Substitutions in a minibinder against a cyanobacterial acylphosphatase

The starting design was an 87-residue helical minibinder modelled against an acylphosphatase from Cyanobacteriota. Every structure and outcome here was computed, and none was measured.

Target sequence: MEQIRAVIHGTVQGVGFRYHTCQTAQQLKVKGFVRNQPDATVEIVAMGTSDQLKALLHWAHQGPVGARVIGVETEPYVGSAHFDGFTIER

Starting design: SLASMTIEEILEEWAPLGPDRLREALSELTVDDLDDVLAIFQFRLQTASPAEAAKLSSFKQVSPERLRAAAAERERREGRANGSANQ

Here is the predicted structure of the unmutated complex.
Amino acid sequence: MEQIRAVIHGTVQGVGFRYHTCQTAQQLKVKGFVRNQPDATVEIVAMGTSDQLKALLHWAHQGPVGARVIGVETEPYVGSAHFDGFTIER
Amino acid sequence: SLASMTIEEILEEWAPLGPDRLREALSELTVDDLDDVLAIFQFRLQTASPAEAAKLSSFKQVSPERLRAAAAERERREGRANGSANQ
């Protein structure tokens, strides 16, 4: 199992990004959370297999209809967190 | 709670509401949540078949602009309750 943090840049807030991320993560059985950040980006923290995380990030490069993703920055997540599912954080 | 709801759960729970009930539910949201939920409804309506569009008829009767303006004003007022002179 791997853990990543991804920061999504572009026109990504107010377009349903958090809800579509949550839906996609749940379909992929990825745990973690997604939230809007004050700098207008979207943060994803995700835990899963390498293949599950690759699929989630592939989707995040596209985003939902209405989003314009101009960049995805990914790094290993070094926090000690327990995730029971995938949620939207505020 | 919206934190754990899927797009389909939001649509199934809220789309069948009458216009007044839907307006009331949407009026409880923060600006961030309202913007996302409005986008979900608007996109579904844009891509809907005639049968699906009929299920979204209450949404056509709310004013997204008025709802957003009210939410923004509510949050502005709450953020300034102790520190702002608004005359």

The binder sat mainly on its third helix. There D36 hydrogen-bonded to the backbone of target loop residues G14, V15 and G16, lay against target G16 and Y19, and formed a salt bridge with target R18. Binder D33 paired with target R18 and R90. Binder L2, I7, I10, V37 and I40 gathered around target Y19, while binder A39 and F43 rested on target V15 and V65, respectively.

In round 1, the D36R variant's predicted affinity for the target decreased sharply. No reliable pose emerged. The substitution put a long, positive side chain where a carboxylate had met the target's loop backbone and R18, so repulsion and crowding were plausible causes. The starting design remained the current lead.

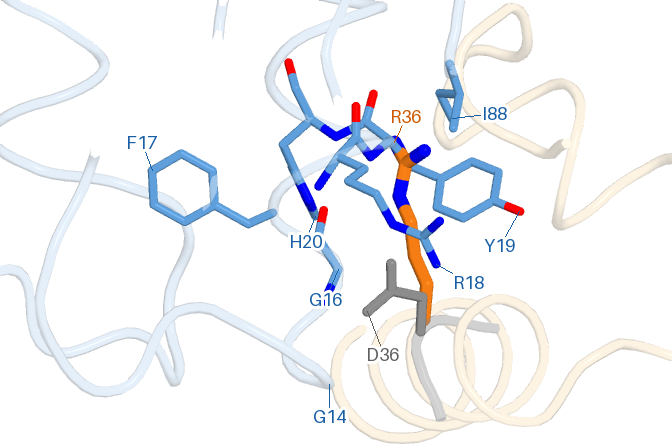
D36R laid onto the earlier pose near target G14, G16, R18 and Y19, with the old side chain gray, the new one orange and target residues blue. Throughout, dashed lines are the polar contacts of just the one model drawn; a bond that most other predictions lack is treated as absent in the text.

In round 2, our calculations indicated that A3S favored complex formation. This residue in the binder's N-terminal loop kept its backbone-to-backbone hydrogen bond with target I88, and serine added a hydrogen bond to target R90. That extra polar contact probably explained the gain, and the variant became the current lead.

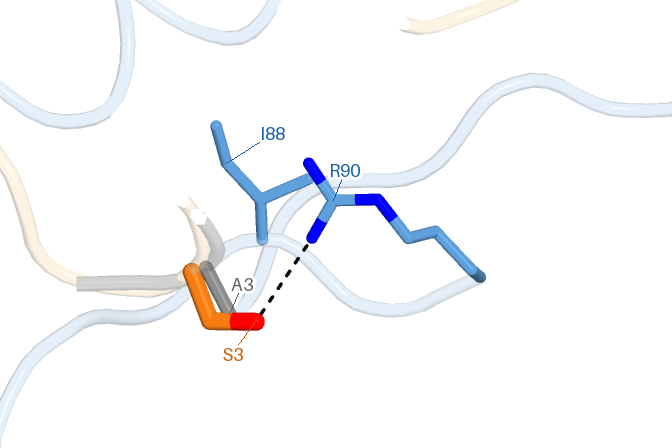
A3S beside target I88 and R90.

Round 3 introduced D36H, and what came back was a steep decline in predicted binding. The binder could not be placed with confidence. Histidine is bulky and mostly neutral, and probably could neither fit against the target loop nor replace the salt bridge to target R18. D36 was retained.

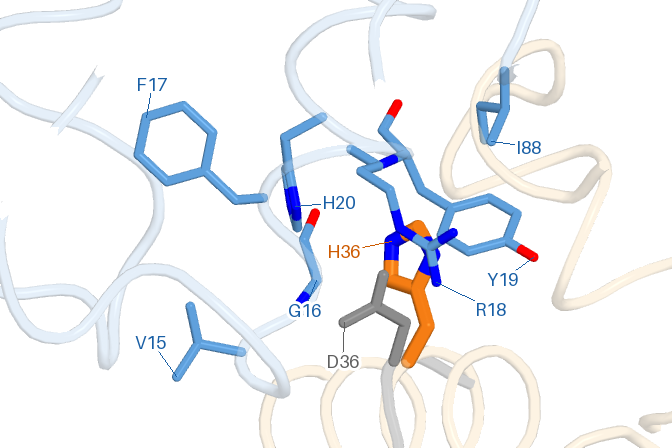
D36H laid onto the earlier pose near target V15, G16, R18 and Y19.

Round 4 suggested that if D36Q were made, binding would probably be severely compromised. Again there was no dependable pose. Glutamine can accept hydrogen bonds from backbone amides, but it is uncharged and one carbon longer than aspartate, and either difference could have mattered. The substitution was dropped.

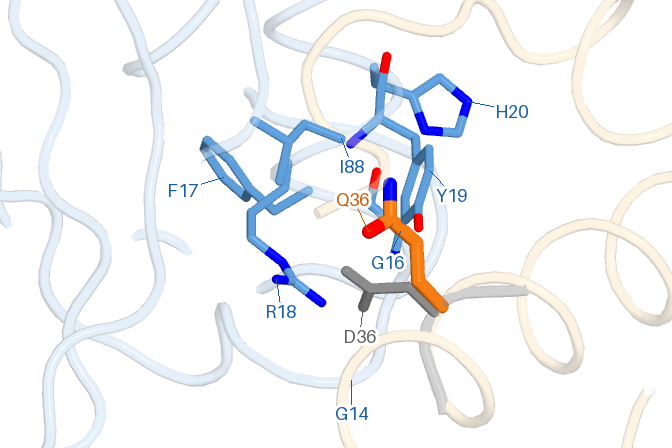
D36Q overlaid on the earlier pose near target G14, G16, R18 and Y19.

In round 5, the D36N variant's computed affinity fell greatly. Its placement was uncertain, although asparagine nearly matches aspartate in size and shape. This pointed to the negative charge as the feature needed between the target's backbone amides and R18. The current lead still carried only A3S.

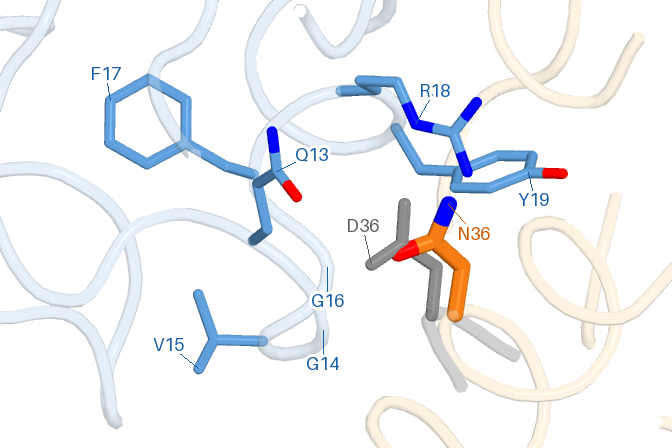
D36N laid onto the earlier pose beside target residues Q13 through Y19.

In round 6, the calculations indicated that S3D and D35G together favored complex formation. Binder D3 traded serine's hydrogen bonds for a salt bridge with target R90 and packing against target I88 and R90. In the third helix, D35 had only grazed target G14, and glycine lightly touched target G14 through G16. Binder L2 exchanged packing on target Y19 for a backbone hydrogen bond, while binder D32 and D33 lost hydrogen bonds to target R18 and Y19, respectively. The new charge pair or the room beside the loop might have helped, but neither was tested alone. Both substitutions were carried forward.

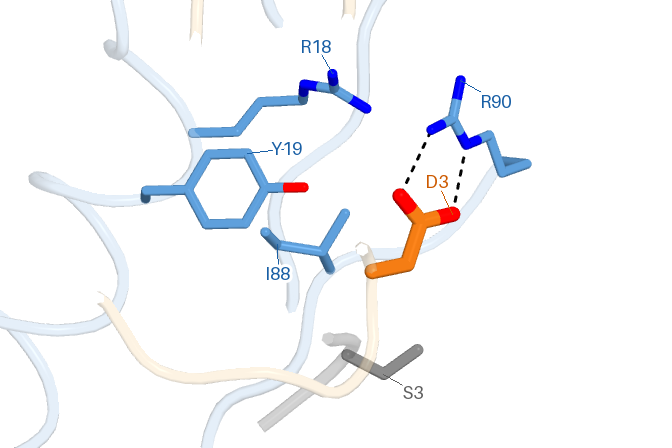
S3D with target R18, Y19, I88 and R90.

Introducing I7L and D36L in round 7 gave a large decline in modelled binding. No trustworthy pose remained. I7, in the first helix, had lain against target Y19, H20 and Q23, and leucine preserved its hydrophobic character. Leucine at 36 removed the carboxylate, the likelier cause given the earlier single substitutions, though I7L could not be judged separately. Neither was kept.

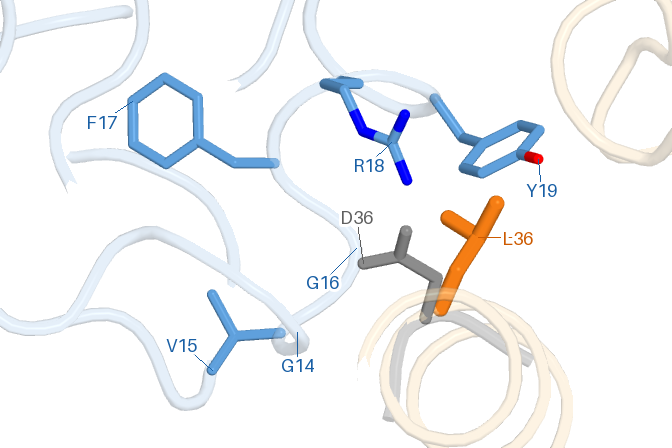
D36L laid onto the earlier pose beside target residues G14 through Y19.

Round 8 predicted that if I40G were made, binding would probably be improved. Isoleucine in the third helix had pressed against target Y19, whereas glycine hardly reached it, and the pose shifted. The backbones of binder L2 and M5 gained hydrogen bonds to target R90, and binder I7 settled on target I88. Binder L2 lost its bond to target Y19, and binder D3 lost its salt bridge and its packing on target I88. Removing bulk apparently let the binder reseat, outweighing glycine's usual cost in a helix. This became the current lead, in which binder D36 still paired with target R18 but now bonded to the backbone of target Y19.

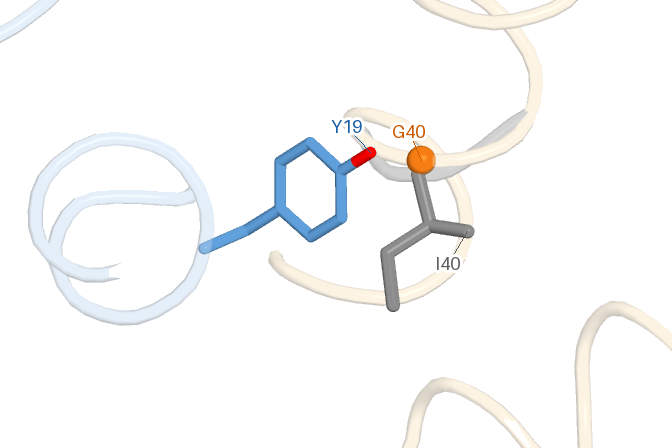
I40G beside target Y19, with the old binder laid onto the new pose.

In round 9, the predicted affinity of the variant with E8D and D32F decreased markedly. Position 8, in the first helix, went from no steady contact to brushing target Y19. In the third helix, D32 had hydrogen-bonded to target N36 and the G14 backbone, and through its own backbone to target R18. Phenylalanine merely leaned on target Q13. Losing that polar network seemed the likelier cause, although the substitutions were not separated. Both were discarded.

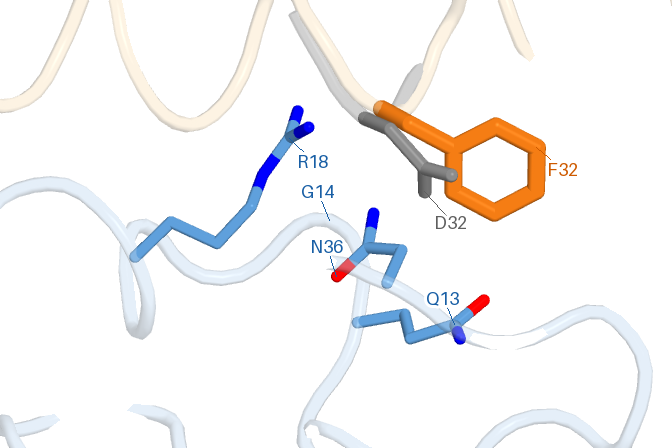
D32F with target Q13, G14, R18 and N36.

In round 10, our calculations indicated that D3A with G40A strongly disfavored complex formation. Binder residue 3 only skimmed target R90 before and after. Alanine at 40 restored packing against target Y19, and binder I7 moved from target I88 and R90 onto Y19. Even a methyl group may have partly undone the reseating, though losing the negative charge near target R90 could also have contributed. The current lead kept D3 and G40.

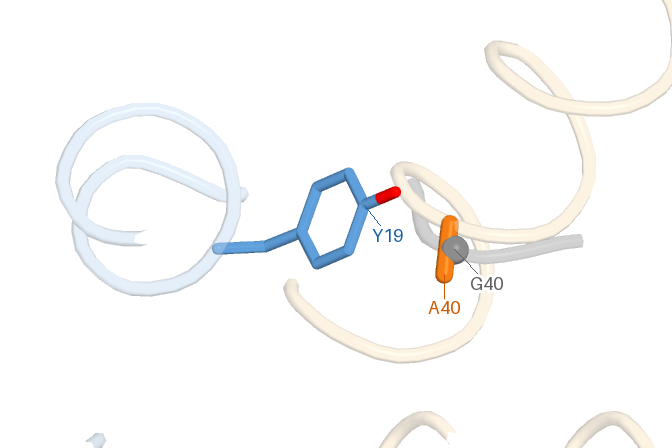
G40A beside target Y19.

Round 11 introduced A39W, and the result was a large drop in expected binding. Alanine in the third helix had fitted against target Y19, and with tryptophan no convincing pose was found. The indole was probably too large for so close an approach. A39 stayed.

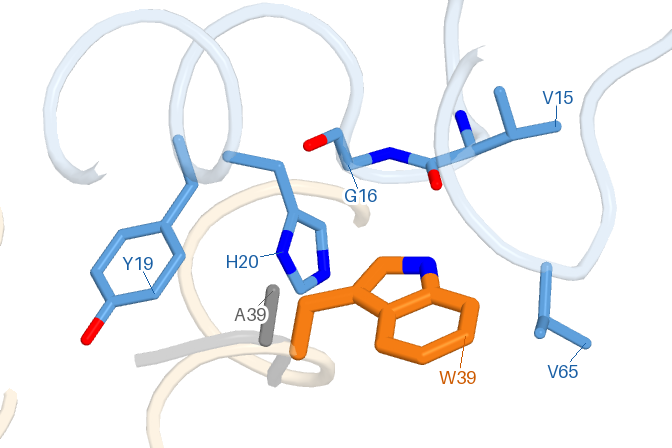
A39W with target V15, G16, Y19, H20 and V65.

If D36Y were made, round 12 predicted, binding would probably be badly compromised. The binder took a different pose, with tyrosine against target R68 and I70 and hydrogen-bonded to the target V69 backbone. These contacts apparently could not replace aspartate's hold on target R18 and Y19. The current lead was unchanged.

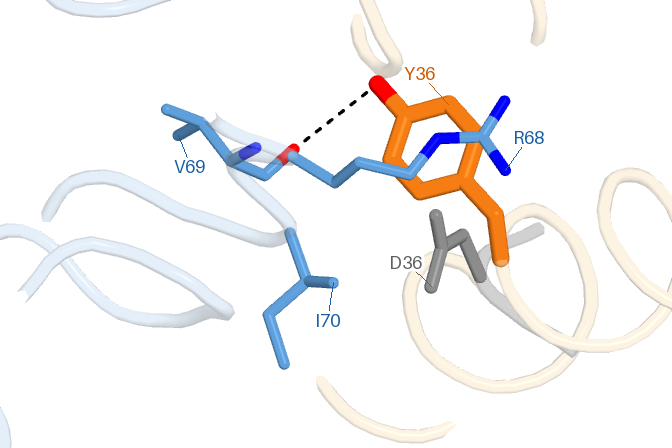
D36Y with target R68, V69 and I70, the old binder laid onto the new pose.

In round 13, the computed affinity of the variant with I10M and F43D increased. In the first helix, I10 had scarcely reached target R90, and the longer, flexible methionine packed against it. In the third helix, D43 kept phenylalanine's contact with target Y19 and added a hydrogen bond to it. Either contact could have supplied the gain, and both substitutions entered the current lead.

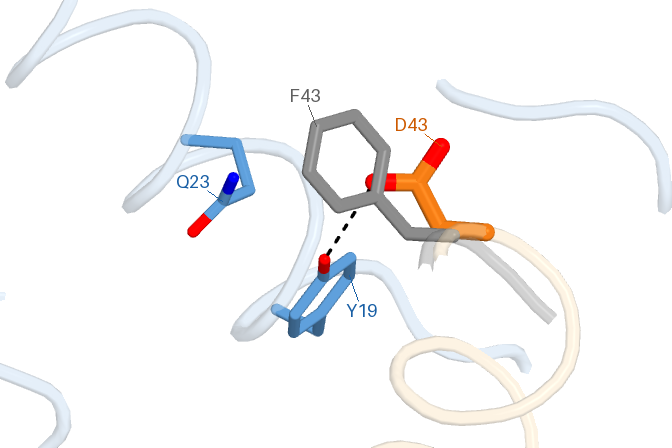
F43D with target Y19 and Q23.

In round 14, the calculations indicated that M10H with D32Q heavily disfavored complex formation. Histidine lost methionine's contact with target R90, and binder L2, M5 and I7 also let go of that arginine, with I7 moving onto target Y19. Binder Q32 kept bonds to target N36 and R18 but exchanged the target G14 backbone for Q13. The loosening around R90 offered a plausible explanation, without showing which substitution was responsible. Neither was adopted.

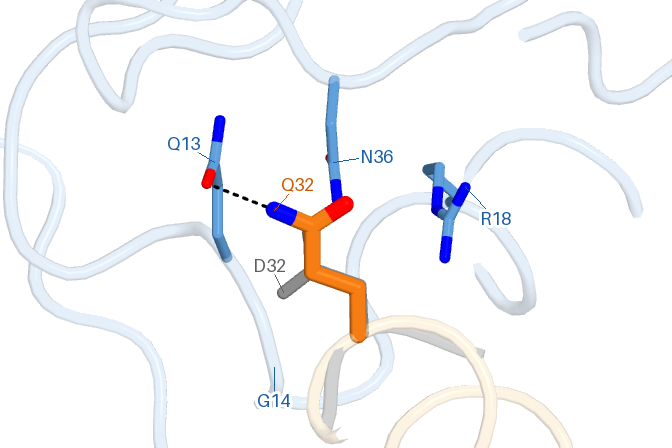
D32Q with target Q13, G14, R18 and N36.

Introducing M5E and V31L in round 15 brought a steep decline in predicted binding. No reliable pose was obtained. Binder loop residue M5 had bonded to target R90 through its backbone, and V31 in the third helix had only brushed target G14, so the contacts did not explain the loss. Both were set aside.

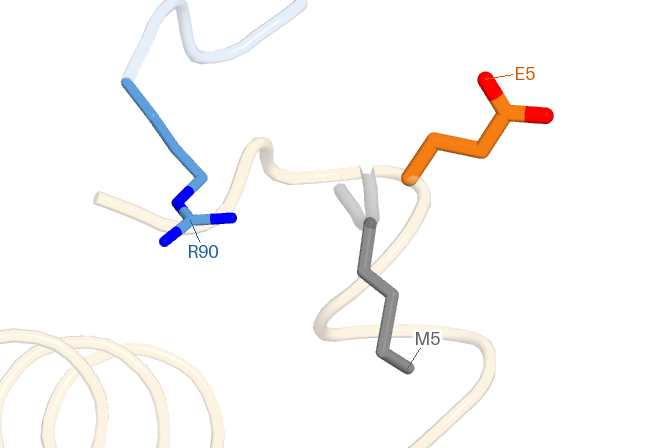
M5E laid onto the earlier pose beside target R90.

Round 16 indicated that if L2F and D36A were made, modelled binding would be greatly compromised. The binder again had no well-defined placement. In the N-terminal loop, L2 had offered a backbone hydrogen bond to target R90, and alanine at 36 could not preserve the salt bridge with target R18. That loss fitted the other D36 results, leaving the effect of L2F unknown. Neither was kept.

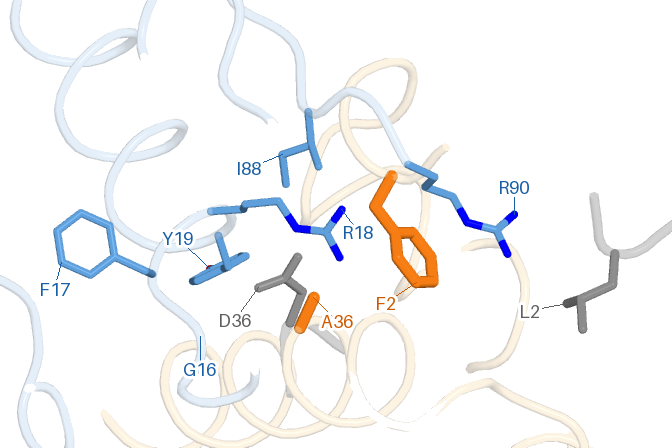
D36A and L2F laid onto the earlier pose near target R18, Y19, I88 and R90.

The best design overall came from round 13. It differed from the start by A3D, I10M, D35G, I40G and F43D, had far better predicted binding, and was modelled with a confident interface.

Final design: SLDSMTIEEMLEEWAPLGPDRLREALSELTVDDLGDVLAGFQDRLQTASPAEAAKLSSFKQVSPERLRAAAAERERREGRANGSANQ

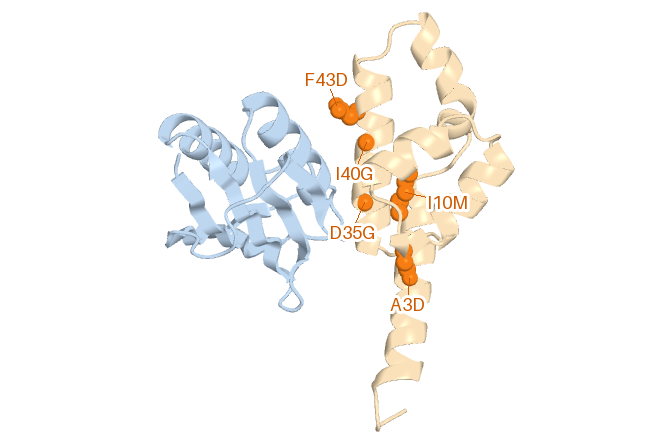
The whole final complex, with the target pale blue, the binder pale orange and side chains that differ from the start as orange spheres.

Against this target, the predictions favored an acidic helix face built around aspartate at binder position 36, which engaged target R18 and the Y19 backbone. Beside it, binder D33 paired with target R18 and R90, and binder D32 bonded to target G14 and N36. Near target Y19, they favored small binder residues, alanine at 39 and glycine at 40. Target R90 was held by the backbones of binder L2 and M5 and by hydrophobic side chains at binder 7 and 10, with I7 also covering target I88. Binder D3 with G35, and M10 with the hydrogen-bonding D43, were supported only as pairs.

The predictions argued against every replacement tried for binder D36, even asparagine, and against bulk at binder 39 or 40. Less directly, they argued against an aromatic residue at binder 32 and against changes that draw the binder's N-terminal region away from target R90.